Engineer: How does a small helical binder cover exposed hydrophobic strands while satisfying the charges and backbone groups around them? That is the problem at this site on a bacterial CMP/dCMP-type deaminase domain-containing protein.

The target sequence is: MKKAIEEAKNSASLDQYALGAVVVNSNGEIIAVEHTTLHENNDPTCHAEVNAIRSACLKNESRYLPGCWLYTTLEPCPMCTGTAIWAKMEGIVFGASKEDAQNFAKTLQDHKFTWRQIDISSKDIIEKGDPKVELIEKFMQSECRELFNFAKTKSK

The starting 64-residue minibinder is: MSVEEIAERLEAIVEKINRGEELTDEDIEFLEYLKKEPGKNLKDNRRVRRALPIALFDLAERRQ

Predicted complex (target, then binder):
Amino acid sequence: MKKAIEEAKNSASLDQYALGAVVVNSNGEIIAVEHTTLHENNDPTCHAEVNAIRSACLKNESRYLPGCWLYTTLEPCPMCTGTAIWAKMEGIVFGASKEDAQNFAKTLQDHKFTWRQIDISSKDIIEKGDPKVELIEKFMQSECRELFNFAKTKSK
Amino acid sequence: MSVEEIAERLEAIVEKINRGEELTDEDIEFLEYLKKEPGKNLKDNRRVRRALPIALFDLAERRQ
Repeated sequence: MKKAIEEAKNSASLDQYALGAVVVNSNGEIIAVEHTTLHENNDPTCHAEVNAIRSACLKNESRYLPGCWLYTTLEPCPMCTGTAIWAKMEGIVFGASKEDAQNFAKTLQDHKFTWRQIDISSKDIIEKGDPKVELIEKFMQSECRELFNFAKTKSK
Repeated sequence: MSVEEIAERLEAIVEKINRGEELTDEDIEFLEYLKKEPGKNLKDNRRVRRALPIALFDLAERRQ
């Protein structure tokens, strides 16, 4: 998780969402480290998680990531959760919840960034998916919630 | 050591990591042992499958 948090901070320094993701194999080795690139690529699908899964699949020369775990600083949206299922990943670990993002959005004076456009939990998507990807919620949640302040600081 | 005892110890290690606490030399030695001996019974236990990857990734991050 620390590496994903570091990447989220790097993303904020590039005037992007303070969100990071890491794909890790069964031995704890990093395969991919990515951040959100929506503005950079003019592509609404370039979430940190999708970028990380794509990069890991390219590196492994496979569309599947068996035994691999996705670490992400924010609860993945339905697209990103679905991508992990399609890649047949072992599990997902997320830090901040969708509720954390929604609560942060209520405090904004600046609406530069859109938060949680689809209000569906990672758990709900996983329960409908095959394979049943393991889900670990709110891991290092306090540290991951602090990343929202990086976006707020950059907006000022 | 039973699978249940391994799971309990792994969960305690994950809780330390979650709180930002340092791992002891005993914790590190335990994780290195588990990394070398991937027993089949360990992968059948859901508590172990959920906790071991987090602990191993934290161990790997300490070397970077």

Analyst: Every structure and outcome here is computed by a prediction model, not measured in an assay. The binder's helix 4 lays P53, I54 and F57 across the target's hydrophobic strands. Its R46, R49 and R50 form salt bridges with target E134, while D58 and E61 meet the target's N-terminus. From helix 1, V14, I17 and N18 gather around target F139.

Engineer: With that design as the current lead, what do L56A, D58Y and E61N in helix 4 do?

Analyst: They bring a large predicted loss, and the model cannot place the binder reliably. In the lead, D58 pairs with target K2, and E61 hydrogen-bonds to the backbone of target K2 and K3. Removing both acids may matter more than trimming the peripheral L56, but the mutations are not separated.

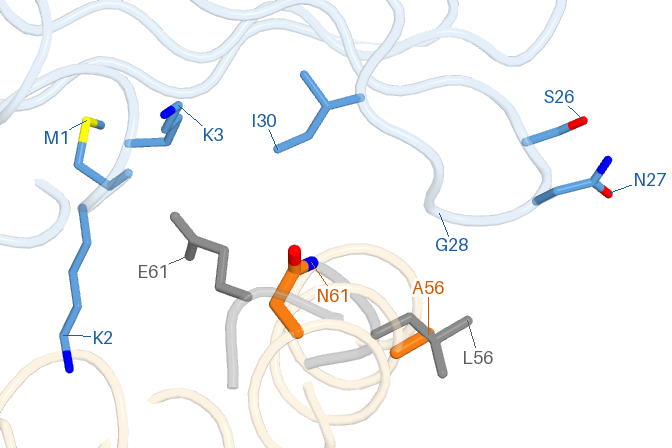
E61N and L56A are shown with old side chains gray, new ones orange, and target residues, including K2, K3 and N27, blue. Each close-up shows one of several predicted models, with close polar atoms joined by dashes; the text goes by what most predictions agree on, which may be fewer bonds.

Engineer: What about Q64H, at the binder's tail?

Analyst: Predicted affinity is essentially unchanged. Q64 only grazes target I30 and histidine finds no lasting partner, so the lead stays.

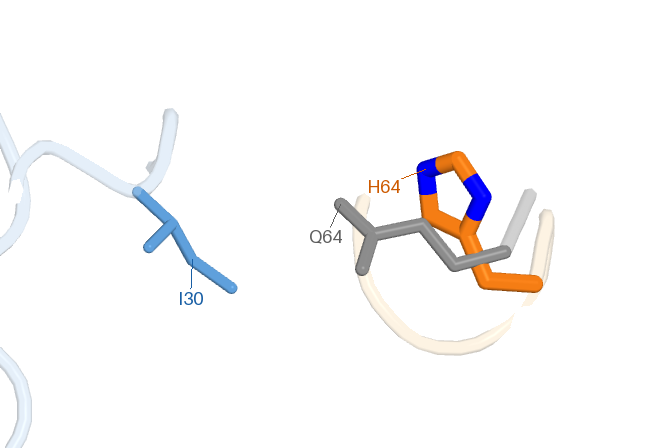
Q64H is shown beside target I30.

Engineer: And R50K, P53L and F57Y, along helix 4?

Analyst: The calculation strongly disfavors this variant and gives no dependable pose. Besides its salt bridge, R50 hydrogen-bonds to the backbone of target L135. Lysine keeps the charge but may not serve both partners, though the other mutations could also be responsible.

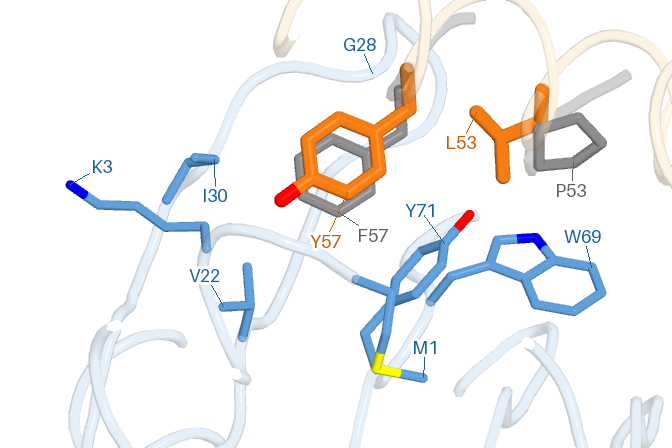
F57Y and P53L appear with target I30, W69 and Y71.

Engineer: Suppose F57Y comes with R46I and R50T.

Analyst: The modelled interaction gets weaker. I46 still touches target E134, T50 rests against target W69 and I136, and Y57 keeps phenylalanine's neighbours. However, the salt bridges to E134 disappear, even that of binder R49, which plausibly accounts for the loss.

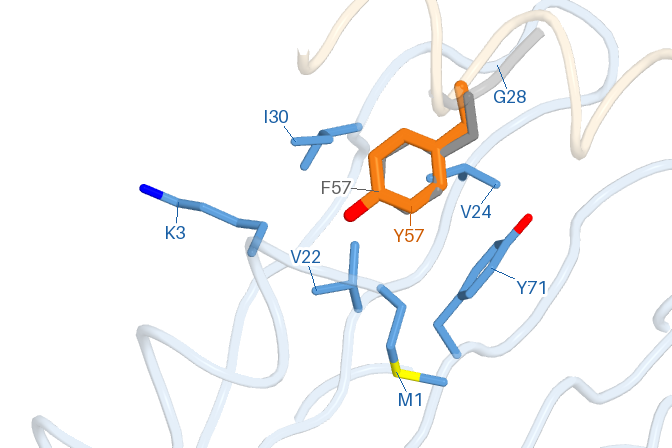
F57Y is drawn among target V24, G28, I30 and Y71.

Engineer: How does F57I fare alone?

Analyst: Predicted affinity decreases. Isoleucine keeps target V24 and Y71 but misses G28 and I30, and binder I54 loses target V93 and I136. The flat ring seems to span a surface that a shorter, branched chain cannot.

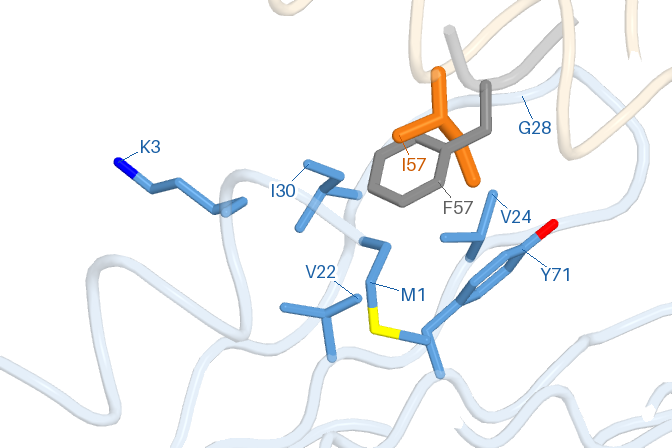
F57I is shown with target V24, G28, I30 and Y71.

Engineer: What if V14F and I17K in helix 1 accompany F57Y?

Analyst: That variant is far less likely to bind, by the model, and its placement is uncertain. V14 and I17 both lie against target F139 in the lead. Extra bulk or charge may be awkward there, but no mutation is isolated.

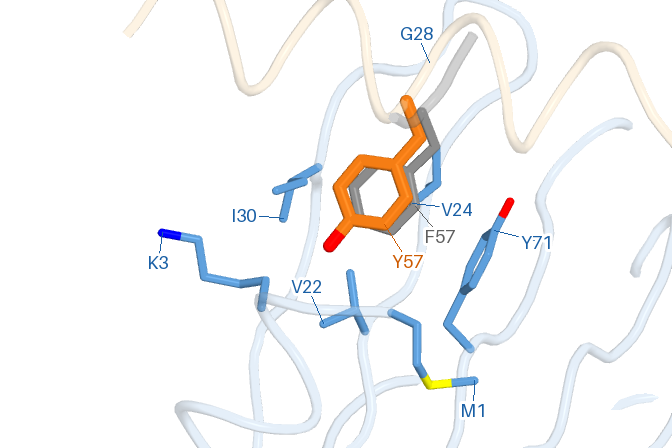
F57Y appears near target V24, I30 and Y71.

Engineer: How about R46Y, I54Y and L56T in helix 4?

Analyst: Predicted affinity falls sharply, with no convincing bound arrangement. I54 normally nestles among target V93, I136 and F139, where tyrosine may be too large. R46Y also removes a positive partner for target E134.

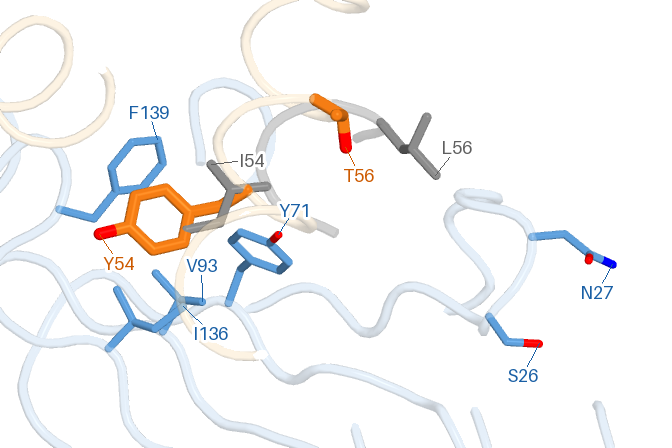
I54Y and L56T are drawn with target N27, V93, I136 and F139.

Engineer: What does P53W do by itself?

Analyst: It is a predicted loss. Tryptophan retains contact with target W69, hydrogen-bonds to target Y71 and also reaches target V24 and S26. The contacts do not explain the result, so touching more surface is no guarantee.

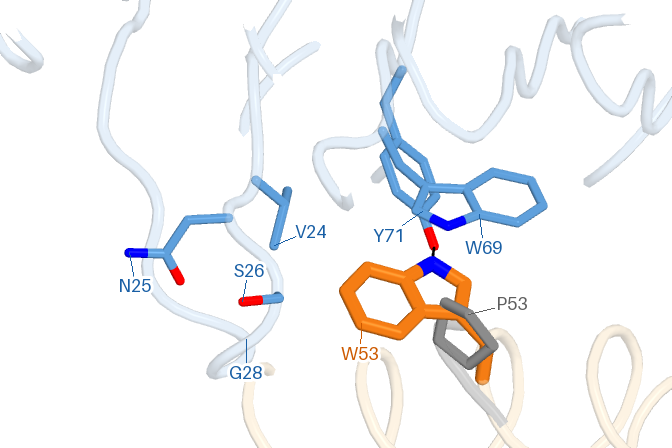
P53W is shown with target V24, S26, W69 and Y71.

Engineer: And R49G, R50W and F57Y together?

Analyst: The modelled interaction gets much weaker, and no pose is trustworthy. Neither glycine nor tryptophan can replace the arginines' salt bridges to target E134, and glycine may also loosen helix 4.

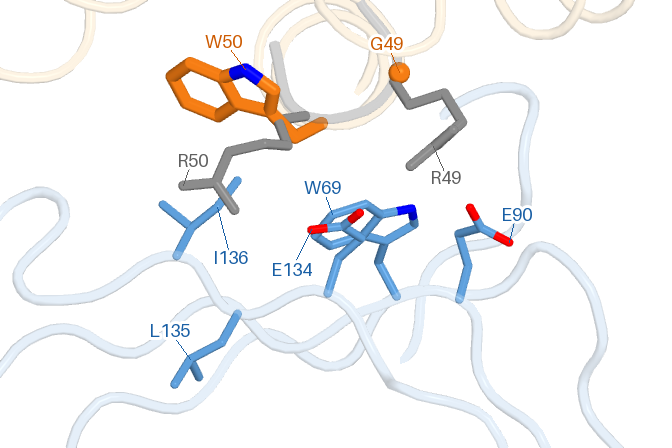
R50W and R49G, overlaid on the earlier design's pose, appear near target W69, E90 and E134.

Engineer: What happens with N18S in helix 1?

Analyst: Predicted affinity increases, and this becomes the current lead. Serine stays against target F139, while the hydrogen bond to target M140 now runs backbone to backbone. The smaller side chain may let the main chains approach. Binder R50 and I54 also gain target W69, and P53 gains target S26, although R49 loses its salt bridge.

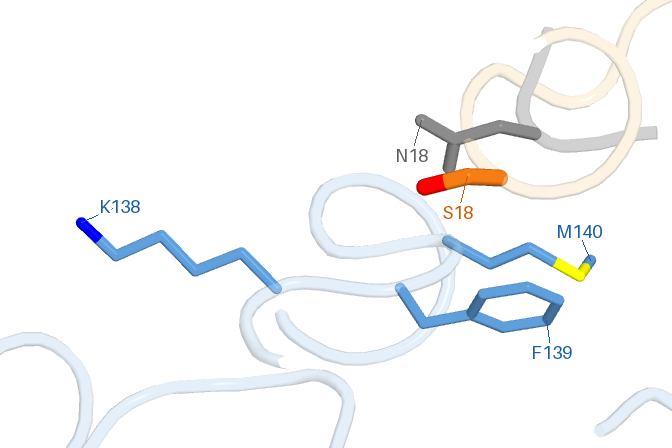
N18S is drawn beside target K138, F139 and M140.

Engineer: On that lead, what does F57Y do alone?

Analyst: The calculation disfavors it. Tyrosine touches the same target residues, but binder R50 trades packing against target I136 for E134, and E61 loses a hydrogen bond to target M1. Perhaps the hydroxyl suits this hydrophobic patch poorly and nudges the helix.

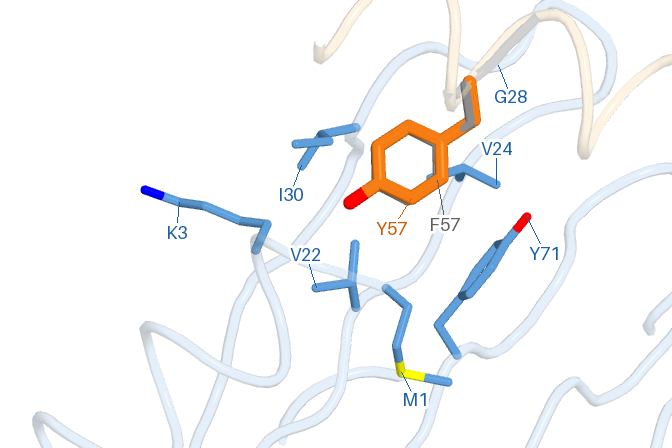
F57Y is shown with target M1, V24, I30 and Y71.

Engineer: What about S18V, F57Q and E61T?

Analyst: Together they give a large predicted loss. V18 touches target I136 instead of F139 and M140, and T61 lacks glutamate's hydrogen bonds to the target's N-terminal backbone. Q57 keeps its neighbours but puts a polar amide on a greasy surface. Binder R50 also loses its bond to target L135, so several causes are plausible.

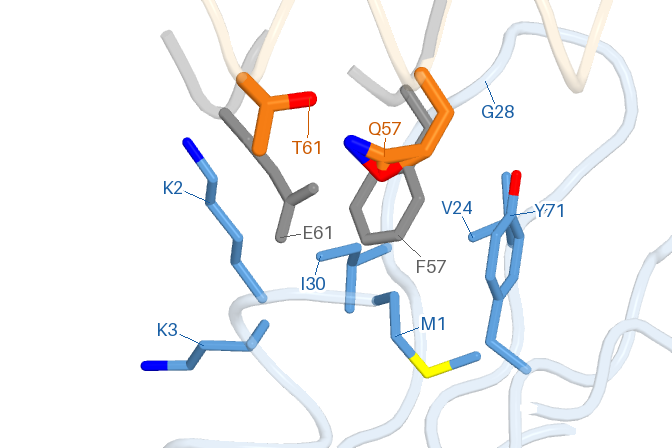
F57Q and E61T appear with target M1, K2, K3 and Y71.

Engineer: And R46Y, R50L and P53H?

Analyst: By the model, binding is much less likely. Y46 hydrogen-bonds to target E134 and H53 to target Y71, but the salt bridges to E134 and the bond to target L135 are gone. Neutral contacts apparently do not replace what the arginines supply.

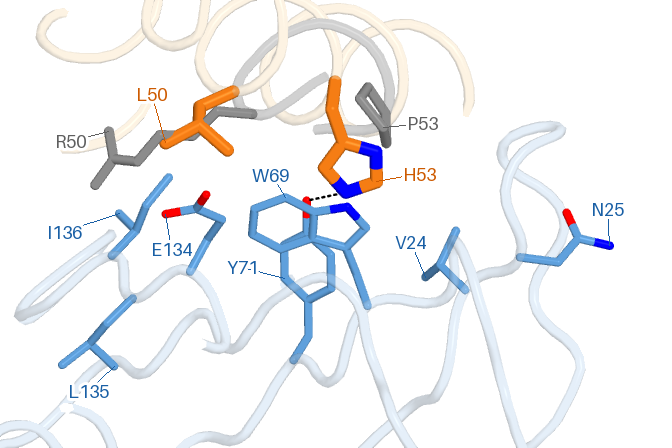
R50L and P53H are drawn with target W69, Y71, E134 and L135.

Engineer: How do R46K, I54W and E61Q compare?

Analyst: Predicted affinity drops steeply, leaving no reliable pose. Tryptophan may overfill the space I54 occupies among target W69, V93, I136 and F139. E61Q also removes a charge suited to the start of the target's first helix.

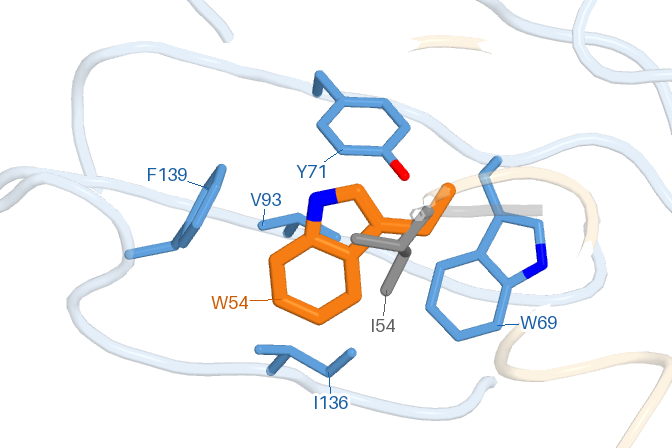
I54W is shown among target W69, V93, I136 and F139.

Engineer: What about G39S in a loop, K43R in helix 3 and A60R in helix 4?

Analyst: The modelled interaction gets stronger, and all three join the current lead. None of the old residues holds a steady contact. Now R43 hydrogen-bonds to target N27, while R60 bonds to that residue's backbone and lies against target E29. S39 has no stable partner, so the arginines' reach is the likelier, though unproven, explanation.

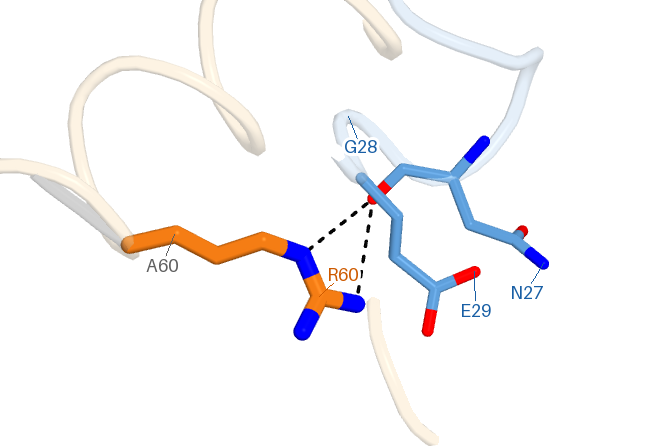
A60R appears beside target N27, G28 and E29.

Engineer: And I17A in helix 1, L23F in a loop and R62Q in helix 4?

Analyst: This is a predicted gain, and the variant becomes the current lead. A17 still touches target F139, position 23 remains without a steady partner, and Q62 only brushes target K2. These contacts offer no clear reason for the improvement.

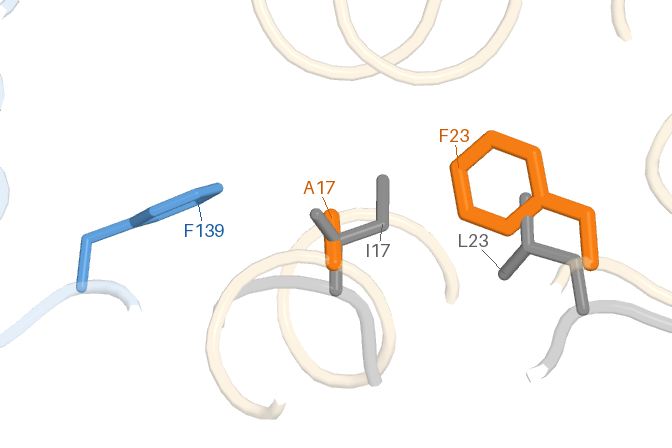
I17A and L23F are drawn with target F139.

Engineer: What do G20V in a loop, plus R50Q and L56K, do?

Analyst: They are heavily disfavored by the calculation, which finds no settled pose. Glutamine cannot reproduce R50's salt bridge with target E134. Replacing L56 beside target N27, or the flexible G20 near target M140, may add to the cost.

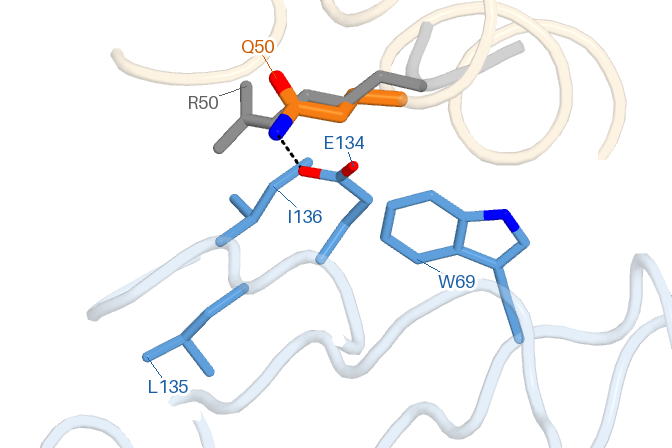
R50Q is shown with target W69, E134, L135 and I136.

Engineer: How about the loop mutation E22D?

Analyst: The modelled interaction stays about level, so the lead is kept. E22 has no regular partner, and aspartate merely skims target K2.

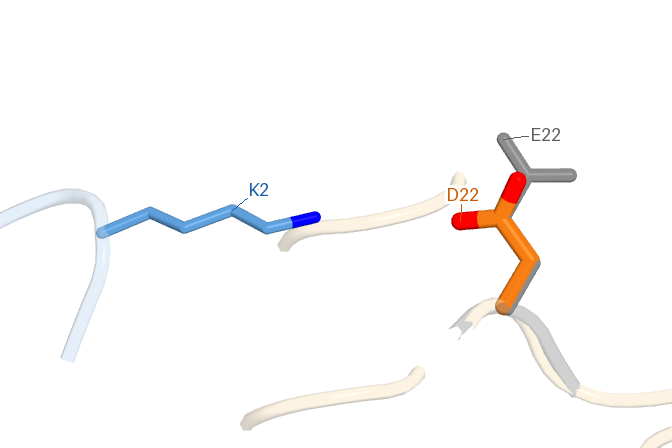
E22D appears near target K2.

Engineer: Which design comes out best overall?

Analyst: The one carrying I17A, N18S, L23F, G39S, K43R, A60R and R62Q. It has a confidently predicted interface and is far more likely to bind than the start, by the model.

Its sequence is: MSVEEIAERLEAIVEKASRGEEFTDEDIEFLEYLKKEPSKNLRDNRRVRRALPIALFDLREQRQ

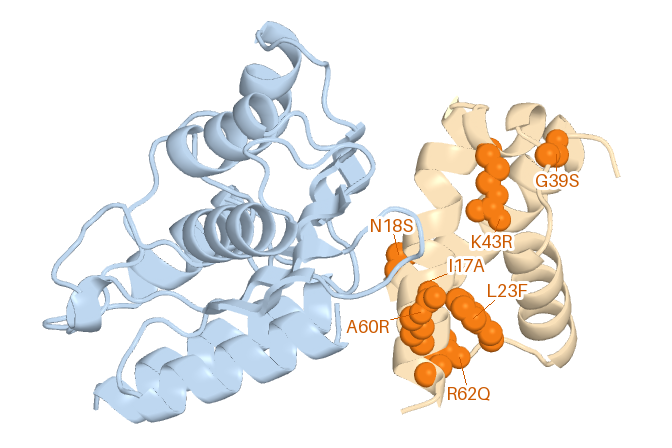
The whole final complex shows the target in pale blue and the binder in pale orange, with side chains that differ from the start as orange spheres.

Engineer: So what does this target want from a binder?

Analyst: The predictions favor a closely fitted hydrophobic centre on helix 4. Phenylalanine at 57, covering target V24, G28, I30 and Y71, beats isoleucine and tyrosine. Proline at 53, against target W69, beats tryptophan. On helix 1, serine at 18 beats asparagine beside target F139 and M140.

The remaining evidence comes from combined mutations and is less certain. It favors isoleucine at 54 against target I136 and F139, and arginines at 46 and 50 for target E134, with R50 also reaching the backbone of target L135. Glutamate at 61 suits the target's N-terminal backbone, and arginine at 60 suits the loop around target N27. By these predictions, avoid large aromatics at 54, a polar amide at 57, and replacing R50 or E61, since every variant that does so is disfavored.